Side-chain substitutions in a minibinder against a Luteolibacter DUF4157 protein

The starting design was a minibinder of 79 residues, modelled against a DUF4157 domain-containing protein from Luteolibacter, or possibly one domain of it.

Target sequence: MSLMVRLLPLVLPVASGWVAWHERRILRLGVPLSAGEIADAARMGVRHPEKIRLLKTDDITVLNGVWVRTAARWIPSVSPHTVGLSLRYGIYVRSRHWRDRRLIAHECVHTAQYERLGGIRAFLRAYFTECILSGYPGAPLEQEAIMRSSGLQPDQTDPFGWIEG

Starting design: MIYDSFNKDHKELEYIYDVIFNKEKLLKNKEALEFVKKAIEIGDKEGIDKPFRRPTPSGGEMYITKEVYLKLKKTLYGE

The two are predicted to dock like this:
Amino acid sequence: MSLMVRLLPLVLPVASGWVAWHERRILRLGVPLSAGEIADAARMGVRHPEKIRLLKTDDITVLNGVWVRTAARWIPSVSPHTVGLSLRYGIYVRSRHWRDRRLIAHECVHTAQYERLGGIRAFLRAYFTECILSGYPGAPLEQEAIMRSSGLQPDQTDPFGWIEG
Amino acid sequence: MIYDSFNKDHKELEYIYDVIFNKEKLLKNKEALEFVKKAIEIGDKEGIDKPFRRPTPSGGEMYITKEVYLKLKKTLYGE
Repeated sequence: MSLMVRLLPLVLPVASGWVAWHERRILRLGVPLSAGEIADAARMGVRHPEKIRLLKTDDITVLNGVWVRTAARWIPSVSPHTVGLSLRYGIYVRSRHWRDRRLIAHECVHTAQYERLGGIRAFLRAYFTECILSGYPGAPLEQEAIMRSSGLQPDQTDPFGWIEG
Repeated sequence: MIYDSFNKDHKELEYIYDVIFNKEKLLKNKEALEFVKKAIEIGDKEGIDKPFRRPTPSGGEMYITKEVYLKLKKTLYGE
């Protein structure tokens, strides 16, 4: 078993507190989902889409406190290229992607996962464990988010040459 | 939790899911059709209680759950 997985219980309380703090901040400062976004969130499995708030931020890396940088060292899927971040009912979104339908639906799948798994600590335990063992986007919880939000943006080019391999 | 649109494997998975869950696009793409038929065959033969992984063209992995398997069958065969 990975050493990082065995040490995860030491990180989880700090990471959970960080998520809870940012969720509260976003719920205070953010805006509710639109009617169309609420319908998407419900389709993604969110039981309480009315609780979700979006907060625009172009400096998701500013959200890197000491404990977030520590978690990123242990869980390499955390990246400065993040354009959306779900914190249970709070969702940070970069301004360039503000109200991006696929991104918001994707993060709403994670909100549904928070709900299904029974809260912040349970979700983080599962998500960090999967990312450590399988990488991003190899984590099953991440692939669920990609799968369920599929088809919400039209016409993608073939980025990797399916036909030619 | 995280949406990273610059991740190469993430982009590939978005494309693959968009194709394999759309029957019209699936039937027009021979490699996607073969991928879906093989995934269904594996699920039929070995069961779907345990999710399994299938390689993607770029060398990444797609995680085939019971939900994905059932959706593939519905898309391709109408079941």

Every structure and outcome here reflects a computed view of the interface, not a laboratory measurement.

The binder's N-terminal loop lay along the target strand V83 to L87, with binder M1 and Y3 making backbone hydrogen bonds to it. The binder's first helix ran past target P137, I146 and M147 and met the target's C-terminal loop around F160 and W162. Two short strands and later helices of the binder completed the interface. Each variant was built on the running best and compared with it.

The first variant was S5→A + F21→V. Binder S5, in the N-terminal loop, only grazed target V83 and H97, while F21, in the first helix, rested on target M147. The variant ranked worse. A5 packed on V83, but V21 merely brushed target S150, and binder V68 also lost M147. Reduced cover of that methionine is a plausible cause, although the substitutions were not separated.

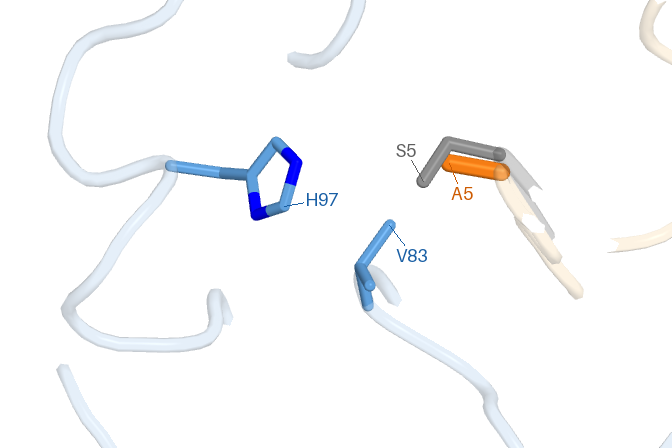
S5→A near target V83 and H97, with the old side chain in gray, the new one in orange and target residues in blue. The close-ups each come from a single predicted structure, whose polar contacts are dashed; only those that persist from model to model count as bonds in the text.

In D18→W + E31→L, the first-helix aspartate had formed a salt bridge with target R102 and a hydrogen bond to the backbone of G151, and E31, in the third helix, had lain against target W162. The calculation disfavored the pair. W18 packed on target Q153 and D155, L31 touched W162 and G165, and binder E67 lost its packing on M147. The new packing may have been a poor exchange for the aspartate's polar bonds.

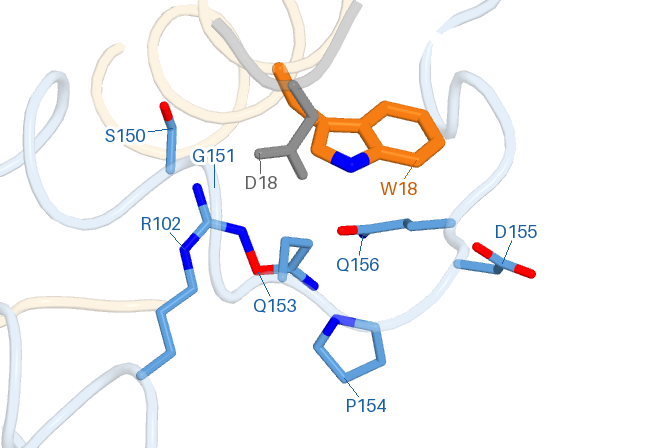
D18→W with target R102, G151, Q153 and D155.

N7→H + E61→K changed a loop residue that touched target Y136 and a strand residue whose backbone bonded to target Q143. This variant also ranked worse. H7 kept Y136 and added P137, and K61 kept the backbone bond, so the contacts offered no explanation.

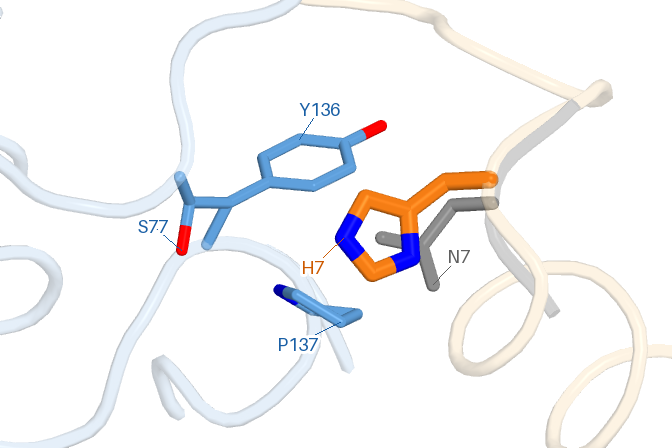
N7→H beside target S77, Y136 and P137.

K8→N altered a first-helix residue in only glancing contact with target F160. It was disfavored. N8 touched F160 just as lightly, while binder I2 lost target V78. Asparagine suits helices less well than lysine does, which may have mattered.

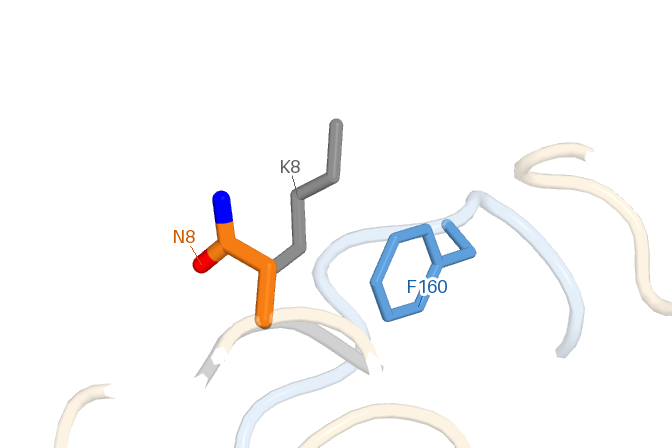
K8→N near target F160.

E31→S shortened the binder side chain that lay against target W162, and the design ranked worse. S31 scarcely reached W162 or E164, and I2 again lost V78. Since leucine had kept the W162 contact in another disfavored variant, reach alone may not account for this position.

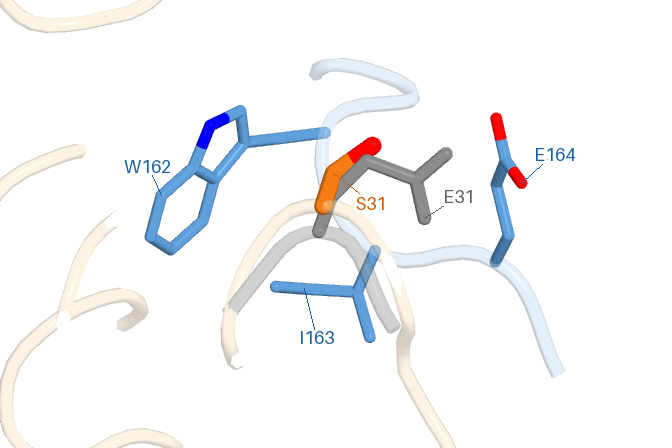
E31→S with target W162, I163 and E164.

S5→E + H10→F replaced the serine near target V83 and H97 together with a first-helix histidine that hydrogen-bonded to target Y136 and packed on I146. The calculation favored this variant, and it became the running best. E5 packed on V83, formed a salt bridge with target R96 and hydrogen-bonded to H97. F10 gave up the histidine's hydrogen bond but packed among target H106, Y136, P137 and I146. An acid facing an arginine and a nonpolar ring in a largely hydrophobic site both made chemical sense, and either or both could have produced the gain.

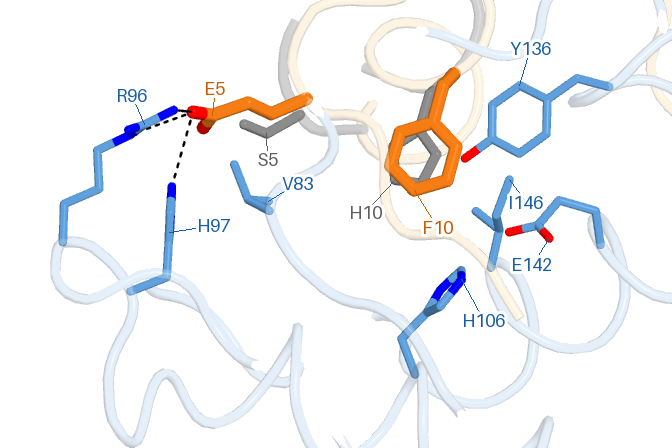
S5→E + H10→F with target V83, R96, H97, H106, Y136 and I146.

E14→L + D18→E changed two first-helix acids that each formed a salt bridge with target R102, with E14 also packing on I146. The result ranked far worse. L14 packed on R102, I146 and S150. E18 kept its salt bridge but lost the G151 bond and came close to the like charge of target D155. Binder Y15 and V19 gained contacts with the target's C-terminal loop, but D4 and F10 lost interactions with Y136, and E67 lost its salt bridge to target R148. Charge repulsion and a shifted helix may both have contributed.

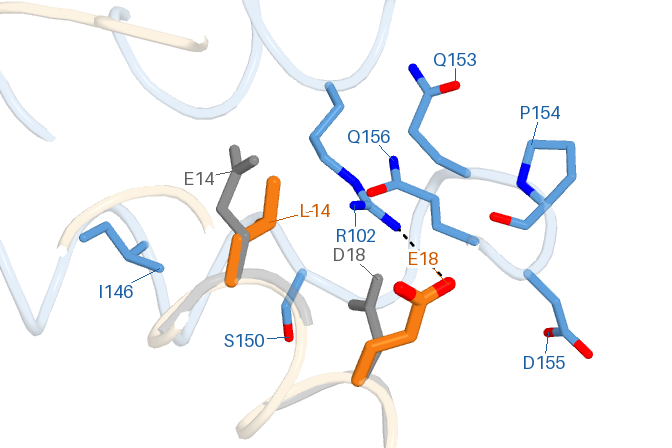
E14→L + D18→E with target R102, I146, S150 and D155.

D9→N neutralized a residue that packed on target P137 near the start of the first helix. Small as the change was, it ranked far worse, and the binder could no longer be placed with confidence. Aspartate often stabilizes the beginning of a helix, so the cost may have arisen within the binder. The single proline contact did not explain it.

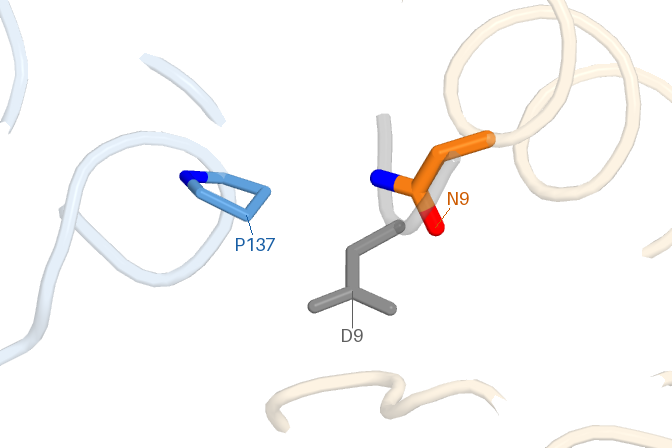
D9→N beside target P137.

I2→E put a charge in the N-terminal loop, where isoleucine had packed on target V78, T82 and Y136 and made a backbone bond to Y136. The calculation strongly disfavored it. E2 held no lasting contact, binder M1 lost target F123 and L124, and Y3 lost its bond to target E107. The isoleucine probably helped to seat the whole terminus, a role poorly suited to a carboxylate that prefers water.

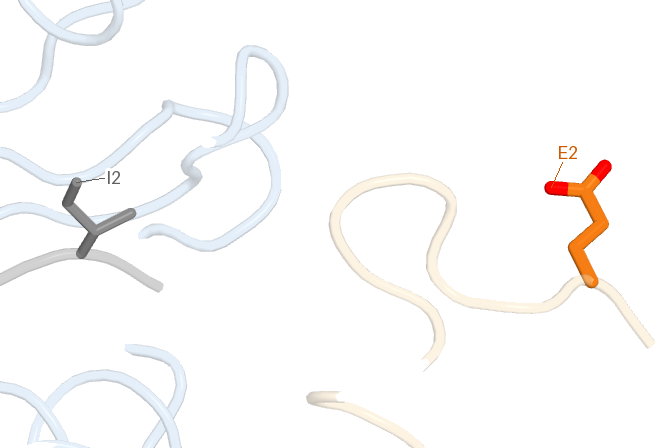
I2→E, with the old binder laid onto the new pose and no target residue close enough to be drawn.

K8→M + E14→W combined a position that had no stable target contact in the running best with the glutamate that engaged target R102 and I146. It ranked far worse, and its binding mode was uncertain. Tryptophan may have been too bulky for the space beside R102, though the methionine could not be excluded as a cause.

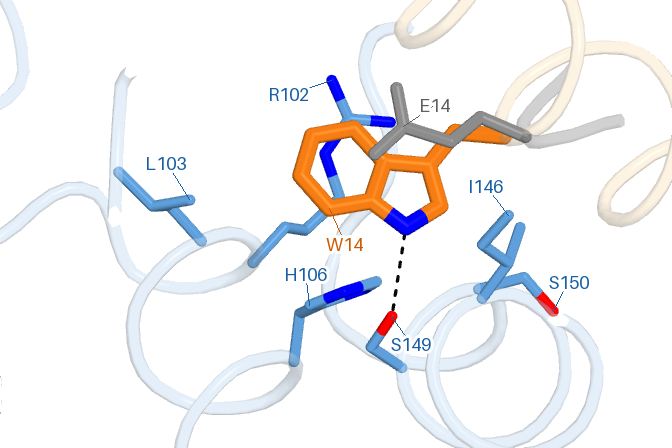
E14→W among target R102, L103, H106 and I146.

E67→N changed a fourth-helix residue that packed on target M147 and paired with R148. The variant was disfavored. N67 made no persistent contact, suggesting that the shorter, neutral side chain supplied neither the reach nor the charge this site used.

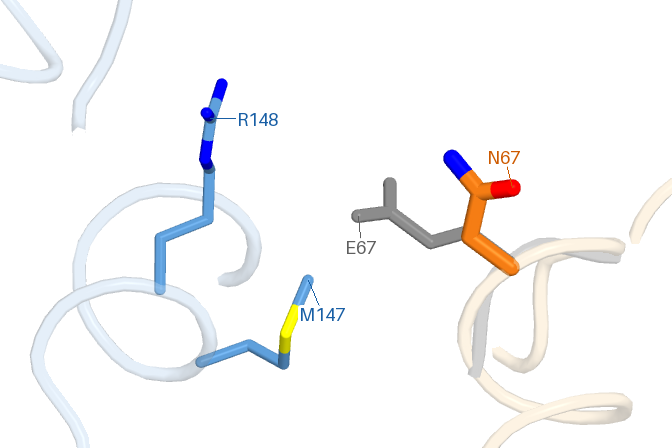
E67→N near target M147 and R148.

In M1→H + N7→W, the binder's terminal methionine had nestled among target L85, F123, L124 and Y127, with backbone bonds to S86 and H110, and N7 had touched Y136. This pair ranked far worse and gave no dependable pose. A rigid, polar histidine seemed a poor fit for that hydrophobic pocket, but the added bulk at position 7 may have shared the blame.

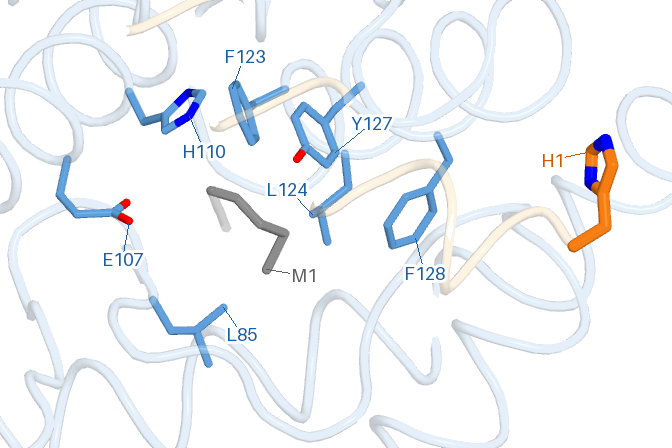
M1→H, laid onto the earlier design's pose, with target L85, H110, F123, L124 and Y127.

L13→F + M62→R altered a first-helix leucine that fitted against target P137, Q143 and I146, and a strand methionine that only skimmed Q143. The calculation heavily disfavored the variant and left its placement unresolved. The ring may have crowded a site sized for leucine, or the arginine may have disturbed the binder's strand.

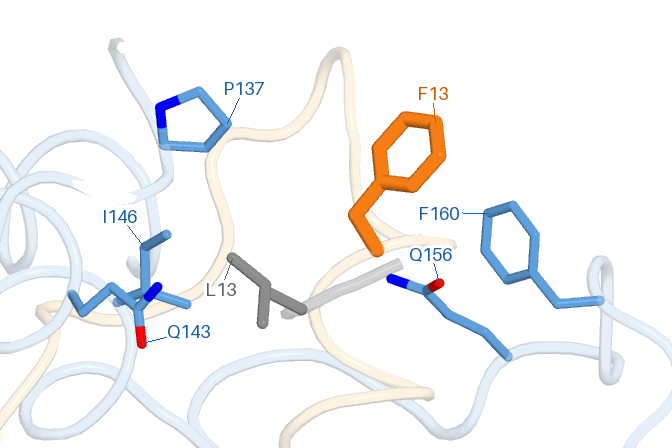
L13→F, laid onto the earlier design's pose, with target P137, Q143 and I146.

F6→K replaced a loop phenylalanine that lay on target H81. It ranked better and was carried forward as the running best. K6 still packed on H81, and neighboring E5 gained a backbone hydrogen bond to that histidine. The site evidently did not need an aromatic ring, and lysine may have suited it by keeping aliphatic contact while presenting a charge to water.

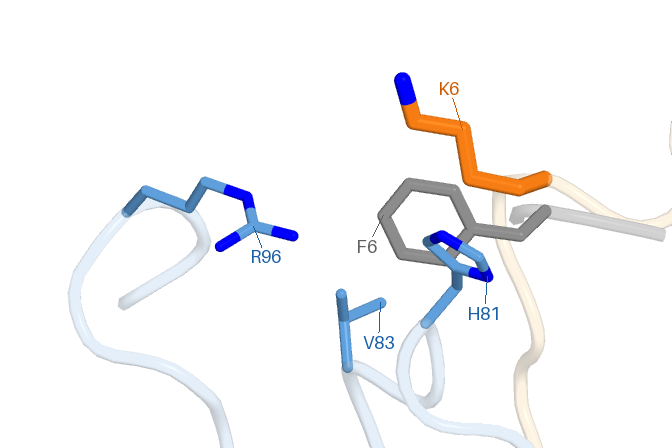
F6→K with target H81, V83 and R96.

E14→Q + Y63→I changed the glutamate that paired with target R102 and packed on I146, along with a strand tyrosine that packed on target P140 and Q143 and bonded to Q143 through its backbone. The pair was favored and became the running best. Q14 kept I146 without the salt bridge, I63 kept the tyrosine's contacts, and E5 lost its backbone bond to H81. These contacts did not explain the gain. Isoleucine's preference for strands may have helped, and the salt bridge at position 14 appeared dispensable.

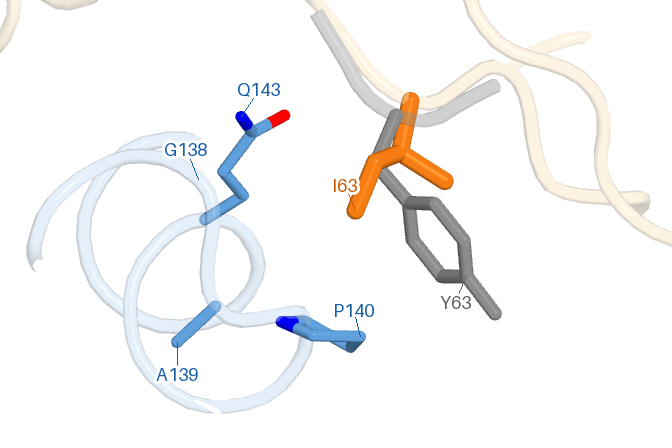
Y63→I beside target P140 and Q143.

The best design overall therefore carried S5→E + F6→K + H10→F + E14→Q + Y63→I. It ranked far better than the start, and its interface was predicted with confidence.

Final design: MIYDEKNKDFKELQYIYDVIFNKEKLLKNKEALEFVKKAIEIGDKEGIDKPFRRPTPSGGEMIITKEVYLKLKKTLYGE

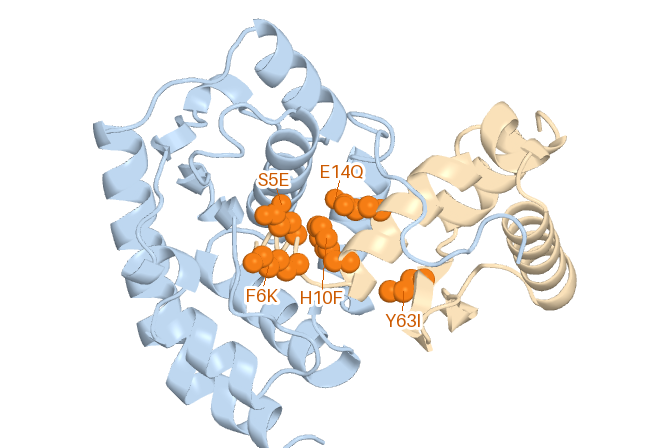
The final complex, with the target in pale blue, the binder in pale orange and side chains that differ from the start as orange spheres.

For this target, the predictions favored a binder whose N-terminus paired with the target strand, with hydrophobic M1 in the pocket by F123 and Y127, I2 against T82 and Y136, and Y3 against L103 and H106. Along the first helix, the preferred design placed F10 and L13 on the surface around target Y136 and I146, Y17 and F21 on M147, and Y15 and I16 on W162. It set acids opposite target arginines, with E5 at R96, D18 at R102 and E67 at R148, and accommodated lysine at binder position 6, glutamine at 14 and isoleucine at 63. The clearest changes to avoid were a charge at binder position 2, asparagine at 8, 9 or 67, and serine at 31. Histidine at 1, a smaller residue at 21 and larger ones at 7, 13, 14 or 18 were also disfavored, but only in pairs, so those cautions are less certain.